Target, a STAS/SEC14 domain-containing protein from Zooshikella: MKNDPVLKRIKATFDPQLQYIQVEAVEIDSHLLRHARKKVLKACQQNNNYRLLVFLKEMGESVHQNAMDYYSFATSFFSEGFPQNTQIAIITTPTNYGAESVTRIAKDRRVNIKLFYEEQEAKKWLLGKT

Starting nanobody: QVQLQESGGGLVQPGGSLRLSCIASGRTSSILFMGWFRQVPGKERTFVSGIEWDGGITYYVNSVKGRFTISRDRAKNTVYLQMNSLKPEDTAVYYCAAFLEGEPDKYWGQGTQVTVSS

A model of the two together, with the target as the first chain:
């Protein structure tokens, strides 16, 4: 329990009624991002559902402080096991420039990912299948 | 697979300049990102600067911003780090690194020593 470096920083739960995975993530250091995502992927696999609603309060560090880790994270969704029909809504704040950068890089690699500042808009996009 | 070969390290006085080069060979068409890390004995390698291979967007840690400039020549598969206004705290082994599409791990060069000392 206490040996997992991201245990208290990421939580993924399946919503069986609306059929998505809710992810709550806080201040995950860049070198731990892929480990944290692996936990999310496991929840997706267990529920055969790859629609993600991600509440991201802060990045653990600036994208400029370790850009290769962020770049590696943002470009490896499919190669690390996410299927092409994966859809990711990121809910964060306008000043989270790290989340903006990751989203841009992942979009450039054809991940279906979009950044939002309001939960209601994120759910409309995620569940309405645009 | 790629191989990375650094050059350009050496001994320089504070306030001086050095230019590091890193040539990539092998399966270079898959390169997405290249950059530089540095390591002081007894500590982990830390990111210094990087460049997206396509589009050329650059990244710098705060301690080198304004002093170091990263650039690349895609035709030569080479990344450069121009290091100006060097300080004793810049002393380290500098490693070239590459991230390739579809590969989970970084590729590393052998490192080149930079020593800033009076």
């Amino acid at each position: 329990m206490k040996n997992d470096p991201v245990l208290k920083r990421i939580k993924a739960t399946f919503d069986p009624q609306l059929q998505y995975i809710q992810v709550e993530a806080v201040e995950i250091d860049s070198h731990l991002l892929r480990h944290a995502r692996k936990k999310v992927l496991k929840a997706c696999q267990q529920n055969n559902n790859y629609r993600l609603l991600v509440f991201l309060k802060e990045m653990g560090e600036s994208v400029h402080q370790n850009a290769m880790d962020y770049y590696s994270f943002a470009t490896s969704f499919f190669s690390e096991g996410f299927p092409q029909n994966t859809q990711i809504a990121i809910i964060t704040t306008p000043t989270n420039y790290g989340a903006e950068s990751v989203t841009r890089i992942a979009k450039d690699r054809r991940v279906n990912i979009k950044l939002f500042y309001e939960e209601q808009e994120a759910k409309k996009w995620l569940l309405g299948k645009t | 697979q790629v191989q990375l070969q650094e050059s350009g390290g050496g001994l320089v006085q504070p306030g001086g300049s050095l230019r590091l080069s890193c040539i990539a060979s092998g399966r270079t068409s898959s390169i997405l990102f290249m950059g530089w890390f540095r390591q002081v004995p007894g500590k982990e390698r830390t990111f210094v600067s990087g460049i997206e291979w396509d589009g050329g967007i650059t990244y710098y840690v705060n301690s080198v911003k304004g002093r170091f400039t990263i650039s690349r020549d895609r035709a030569k598969n080479t990344v450069y780090l121009q290091m100006n206004s060097l300080k004793p705290e810049d002393t380290a082994v500098y490693y070239c690194a590459a991230f390739l599409e579809g590969e989970p791990d970084k590729y590393w060069g052998q490192g080149t020593q930079v020593t800033v000392s009076s």

The site was largely helical. The target's Ala67, Met68 and Tyr71 formed a hydrophobic patch, with Asp69, Arg34, Arg104 and Arg109 among the charged residues nearby. Numbering runs sequentially along each chain, not by an antibody scheme.

All structures and outcomes here were computed, and none came from an assay. Every edit was to the binder, and each mutant was built on and compared with the best design so far, called the reference.

## Mutant 1

The binder bearing Ala97 to Met was predicted to engage the target far less tightly than the reference. Ala97, in CDR3, had rested against the target's Met68, and the mutant could not be placed reliably. A long side chain probably crowded the space Met68 needed.

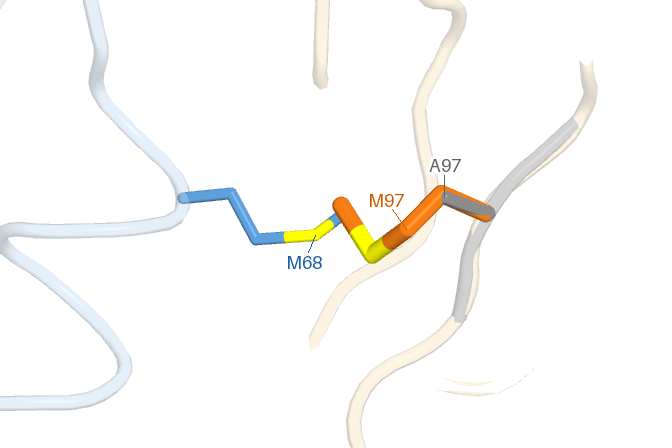
Ala97 to Met overlaid on the earlier pose near the target's Met68, with the old side chain gray, the new one orange and target residues blue. The close-ups each come from a single predicted structure, whose polar contacts are dashed; a bond that most other predictions lack is treated as absent in the text.

## Mutant 2

Tyr59 to Gln with Pro104 to Arg sharply lowered predicted affinity. In CDR2, Tyr59 had lain against the target's His64 and Ala67 and hydrogen-bonded to its Arg104. In CDR3, the backbone of Pro104 had bonded to the target's Arg34. No dependable pose emerged. An arginine facing Arg34 might have been repelled, but neither edit was tested alone.

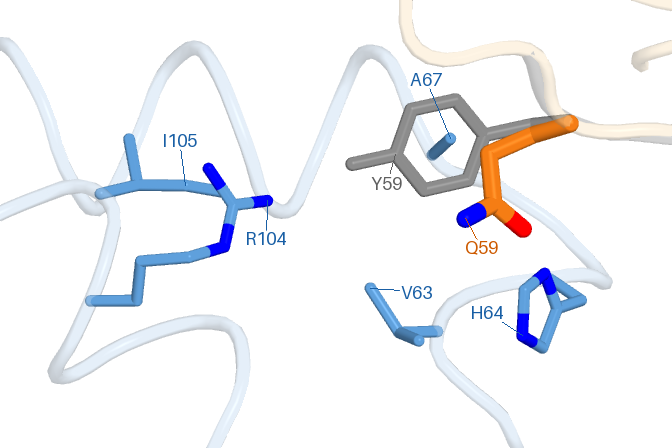
Tyr59 to Gln overlaid on the earlier pose, near the target's His64, Ala67 and Arg104.

## Mutant 3

After Leu32 to Glu and Phe33 to Val, the binder was expected to bind much more loosely. Both CDR1 residues had touched the target's Tyr71, and Phe33 also covered Ala67 and Met68. The mutant's placement was uncertain. Losing the ring may have uncovered the hydrophobic patch, though the glutamate could also have been responsible.

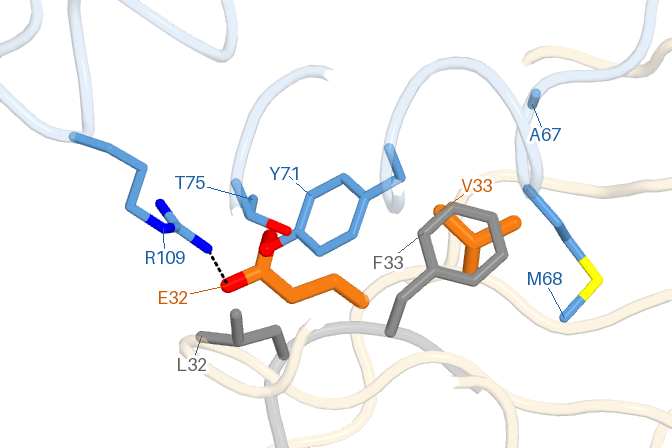
Leu32 to Glu and Phe33 to Val, with the target's Ala67, Met68, Tyr71 and Arg109.

## Mutant 4

Following Glu52 to Phe and Phe99 to Tyr, the modelled complex was far less stable. Glu52, in CDR2, had touched the target's Tyr71 and formed a salt bridge with its Arg104, while Phe99, in CDR3, met Tyr71 and Ser72. No convincing pose remained. The lost charge and the added bulk were both plausible causes.

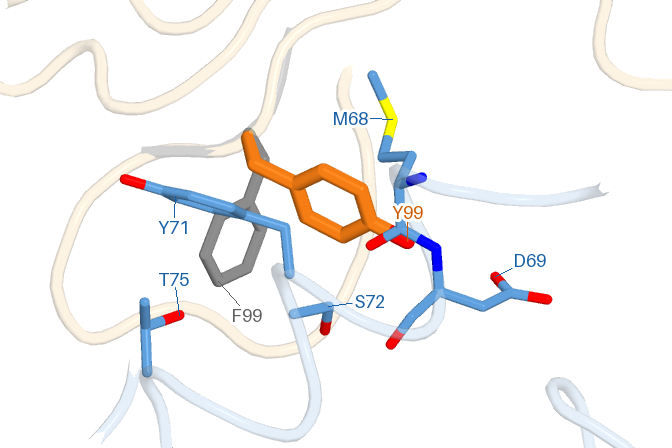
Phe99 to Tyr overlaid on the earlier pose, near the target's Met68, Tyr71 and Ser72.

## Mutant 5

For the Phe99 to Val mutant, predicted binding strength grew greatly, and it became the reference. Valine kept the contact with the target's Ser72 and exchanged Tyr71 for Met68. The binder's framework Phe47 also reached Met68, and its Pro104 now leaned on the target's Arg34 instead of hydrogen-bonding to it. A compact hydrophobic side chain apparently let the helix settle in better.

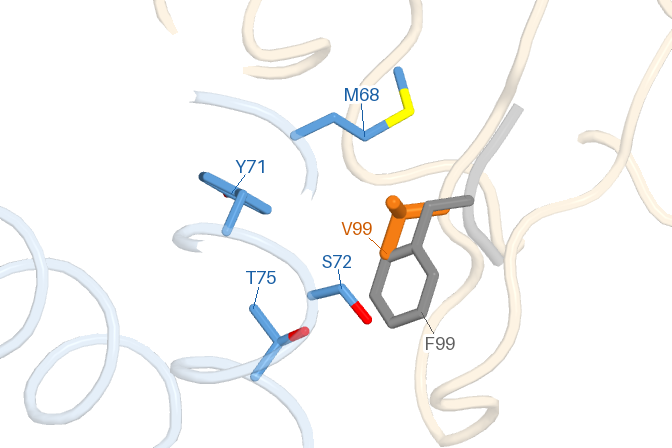
Phe99 to Val, with the target's Met68, Tyr71 and Ser72.

## Mutant 6

The binder bearing Gly35 to Gln was predicted to hold the target far less tightly than the reference. Gly35, in CDR1, had only grazed the target's Met68, yet the mutant had no trustworthy pose. Glycine's role was probably to leave room that glutamine filled.

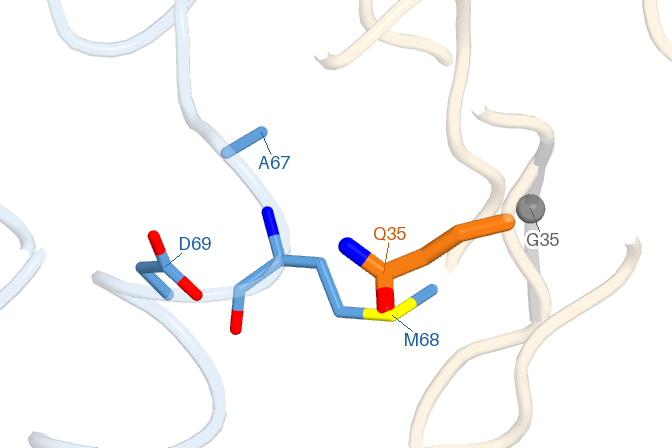
Gly35 to Gln overlaid on the earlier pose, near the target's Ala67, Met68 and Asp69.

## Mutant 7

Val99 to Glu with Gly102 to Ala lowered predicted affinity steeply. Val99 had sat against the target's Met68 and Ser72, while Gly102, also in CDR3, brushed Ser79. The complex could not be modelled with confidence. Burying a charge beside Met68 would be costly, although alanine might also have strained the loop.

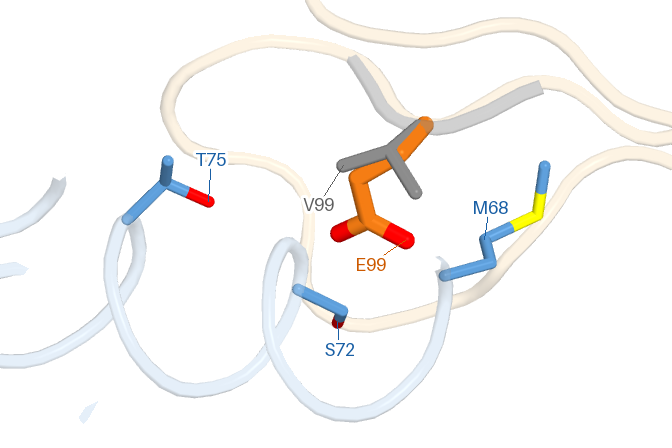
Val99 to Glu overlaid on the earlier pose, near the target's Met68, Ser72 and Thr75.

## Mutant 8

After Lys106 to Tyr, the binder was expected to bind about as before, and the edit was not kept. This CDR3 lysine had touched the target's Met68 and made a salt bridge with Asp69. Tyrosine lay against Met68 and Ser72 and hydrogen-bonded to Asp69 and to the backbone of Met68 and Asp69. These contacts seemingly offset the lost charge pair.

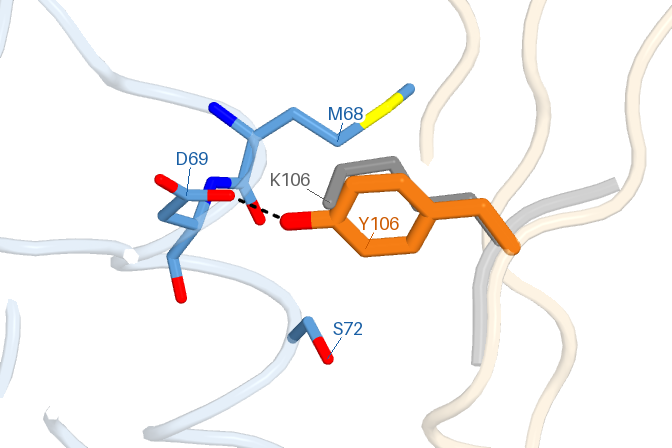
Lys106 to Tyr, with the target's Met68, Asp69 and Ser72.

## Mutant 9

Following Asp54 to Asn and Ile57 to Arg, both in CDR2, the modelled complex was more stable, and this became the reference. Position 54 made no lasting target contact in either form. Ile57 had skimmed the target's Arg104, and arginine put a like charge beside it, which would not explain a gain. Elsewhere, the binder's Glu52 and Tyr59 gained hydrogen bonds to the target's Tyr71, and Tyr59 also pressed against it, while binder Pro104 lost a backbone bond to the target's Ser72. The benefit may have been indirect, and neither edit could be credited alone.

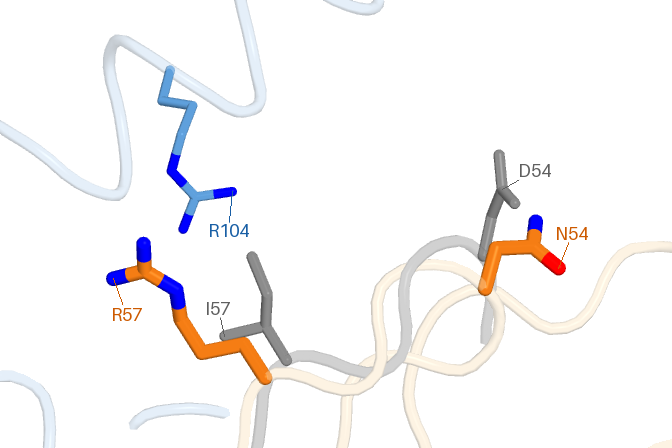
Asp54 to Asn and Ile57 to Arg, with the target's Arg104.

## Mutant 10

For the Val99 to Phe mutant, predicted binding strength shrank drastically. Valine's fit against the target's Met68 and Ser72 gave way to an uncertain pose. This reversal supported the inference that a ring was too bulky here.

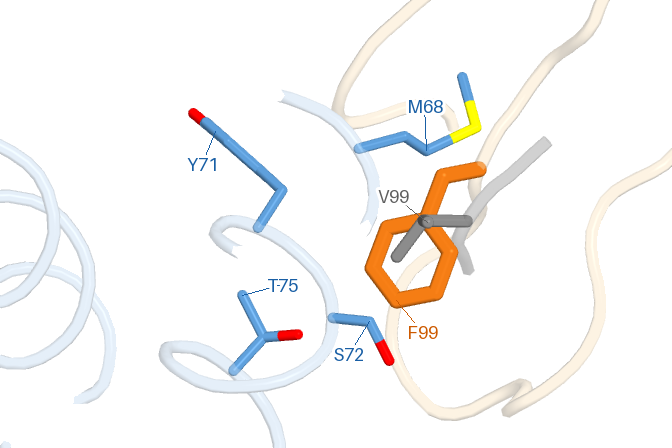
Val99 to Phe, with the target's Met68, Tyr71 and Ser72.

## Mutant 11

The binder bearing Leu32 to Phe was predicted to engage the target about as tightly as the reference, which stayed in place. Both side chains touched the target's Tyr71, Thr75 and Arg109, and binder Pro104 regained its backbone bond to the target's Ser72. Extra hydrophobic bulk seemed to add little.

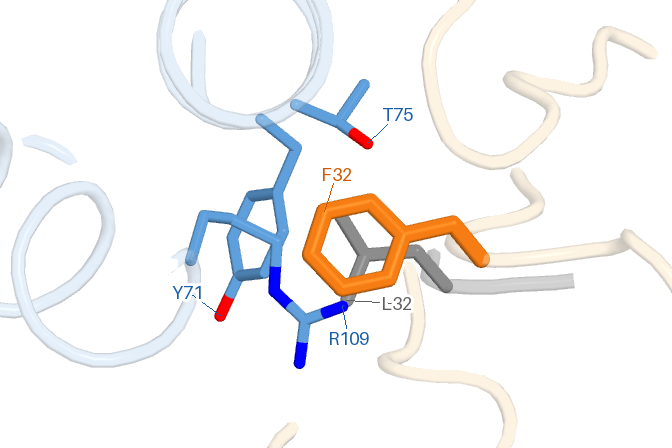
Leu32 to Phe, with the target's Tyr71, Thr75 and Arg109.

## Mutant 12

Tyr59 to Pro with Glu103 to Asp left predicted affinity about unchanged, and neither was kept. Tyr59 had contacted the target's Val63, His64, Ala67, Tyr71 and Arg104, whereas proline reached only Ala67. Either acid at CDR3 position 103 merely brushed the target's Ser72, Thr75 and Ser76. The binder's Phe47 also lost contacts, while its Val99 gained one with the target's Tyr71. The contacts did not explain why so much loss was tolerated.

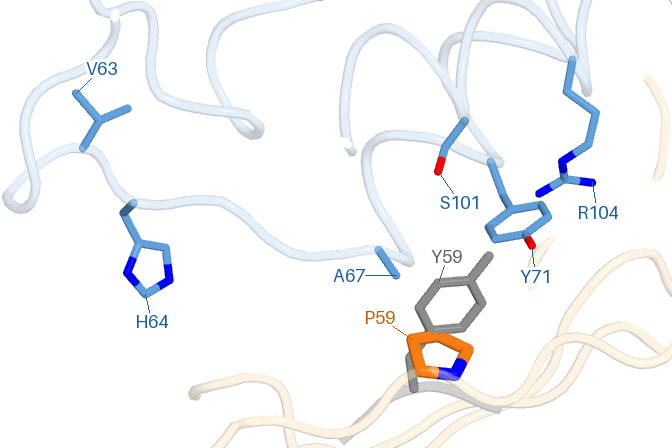
Tyr59 to Pro, with the target's Val63, His64, Ala67, Tyr71 and Arg104.

## Mutant 13

After Leu32 to Asp, the binder was expected to bind more tightly, and it became the reference. Aspartate traded leucine's contacts with the target's Tyr71, Thr75 and Arg109 for a salt bridge to Arg109. Binder Glu52 also paired with that arginine, despite nearing the target's Asp108, while binder Glu101 let go of it. The binder's Gly102 gained a backbone-to-backbone bond with the target's Thr75. Charge pairing seemed to suit this spot better than hydrophobic contact. Mutant 3 had also put an acid here, but a longer one, and without Phe33.

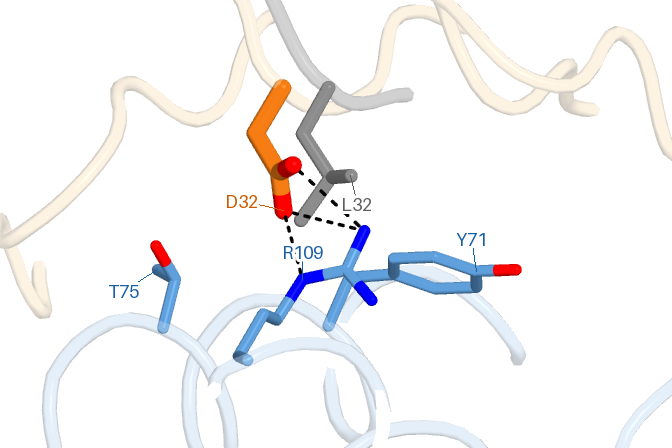
Leu32 to Asp, with the target's Tyr71, Thr75 and Arg109.

## Mutant 14

Following Asp32 to Ser, the modelled complex was far less stable. Serine lost the salt bridge to the target's Arg109 and only grazed Tyr71. Binder Glu52 swung from Arg109 back to the target's Arg104, and binder Glu101 returned to Arg109. Serine offered neither aspartate's charge nor leucine's surface, which probably explained the drop.

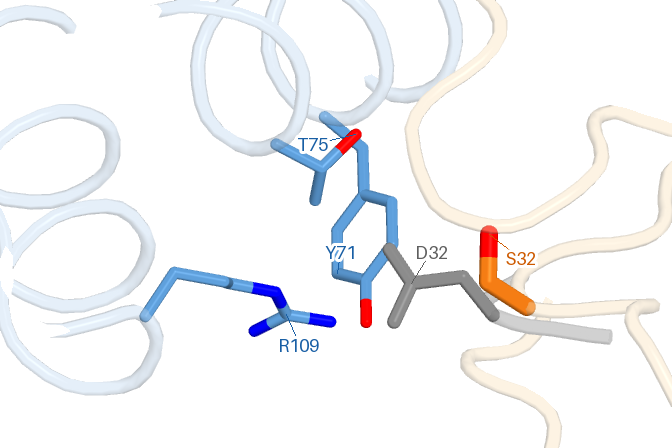
Asp32 to Ser, with the target's Tyr71, Thr75 and Arg109.

## Mutant 15

For the Arg57 to Ile mutant, predicted binding strength persisted, and the reference was retained. Arginine had lain against the target's Arg104 despite their like charges, while isoleucine made no lasting contact. Binder Phe47 also lost touch with the target's His64. Arg57 appeared dispensable by this stage, hinting, without proof, that Asn54 had mattered in mutant 9.

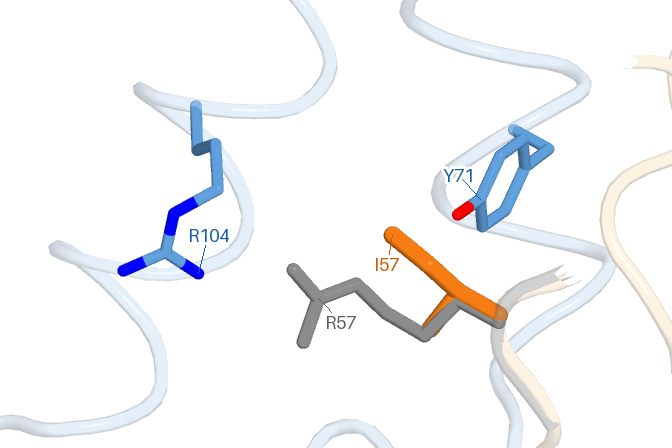
Arg57 to Ile, with the target's Tyr71 and Arg104.

## What the predictions favored

The best design was mutant 13, predicted to bind far better than the start, with a confidently modelled interface. It carried Leu32 to Asp, Asp54 to Asn, Ile57 to Arg and Phe99 to Val.

Final sequence: QVQLQESGGGLVQPGGSLRLSCIASGRTSSIDFMGWFRQVPGKERTFVSGIEWNGGRTYYVNSVKGRFTISRDRAKNTVYLQMNSLKPEDTAVYYCAAVLEGEPDKYWGQGTQVTVSS

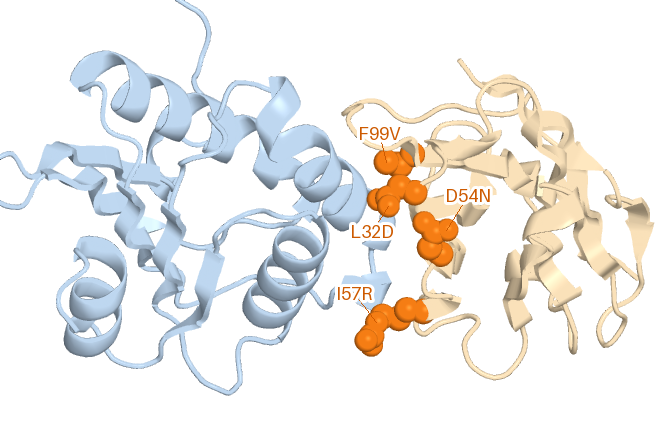
The final complex, with the target pale blue, the binder pale orange and side chains that differ from the start as orange spheres.

The predictions favored a roomy hydrophobic seat for the target's Met68, lined by the binder's Phe33, Phe37, Phe47, Ala97 and Val99. Small residues suited binder positions 35 and 97, and valine suited 99. Around this core, they favored aspartate at binder position 32, joining Glu52 in pairing with the target's Arg109. The binder's Asp105 and Lys106 bridged to the target's Arg34 and Asp69, although tyrosine served about as well at 106. Binder positions 57, 59 and 103 tolerated some substitutions.

The predictions argued against longer side chains at binder positions 35 and 97, phenylalanine at 99 and serine at 32. Less certainly, since these came in paired edits, they discouraged a charge at 99, arginine at 104, and giving up Phe33 or Glu52.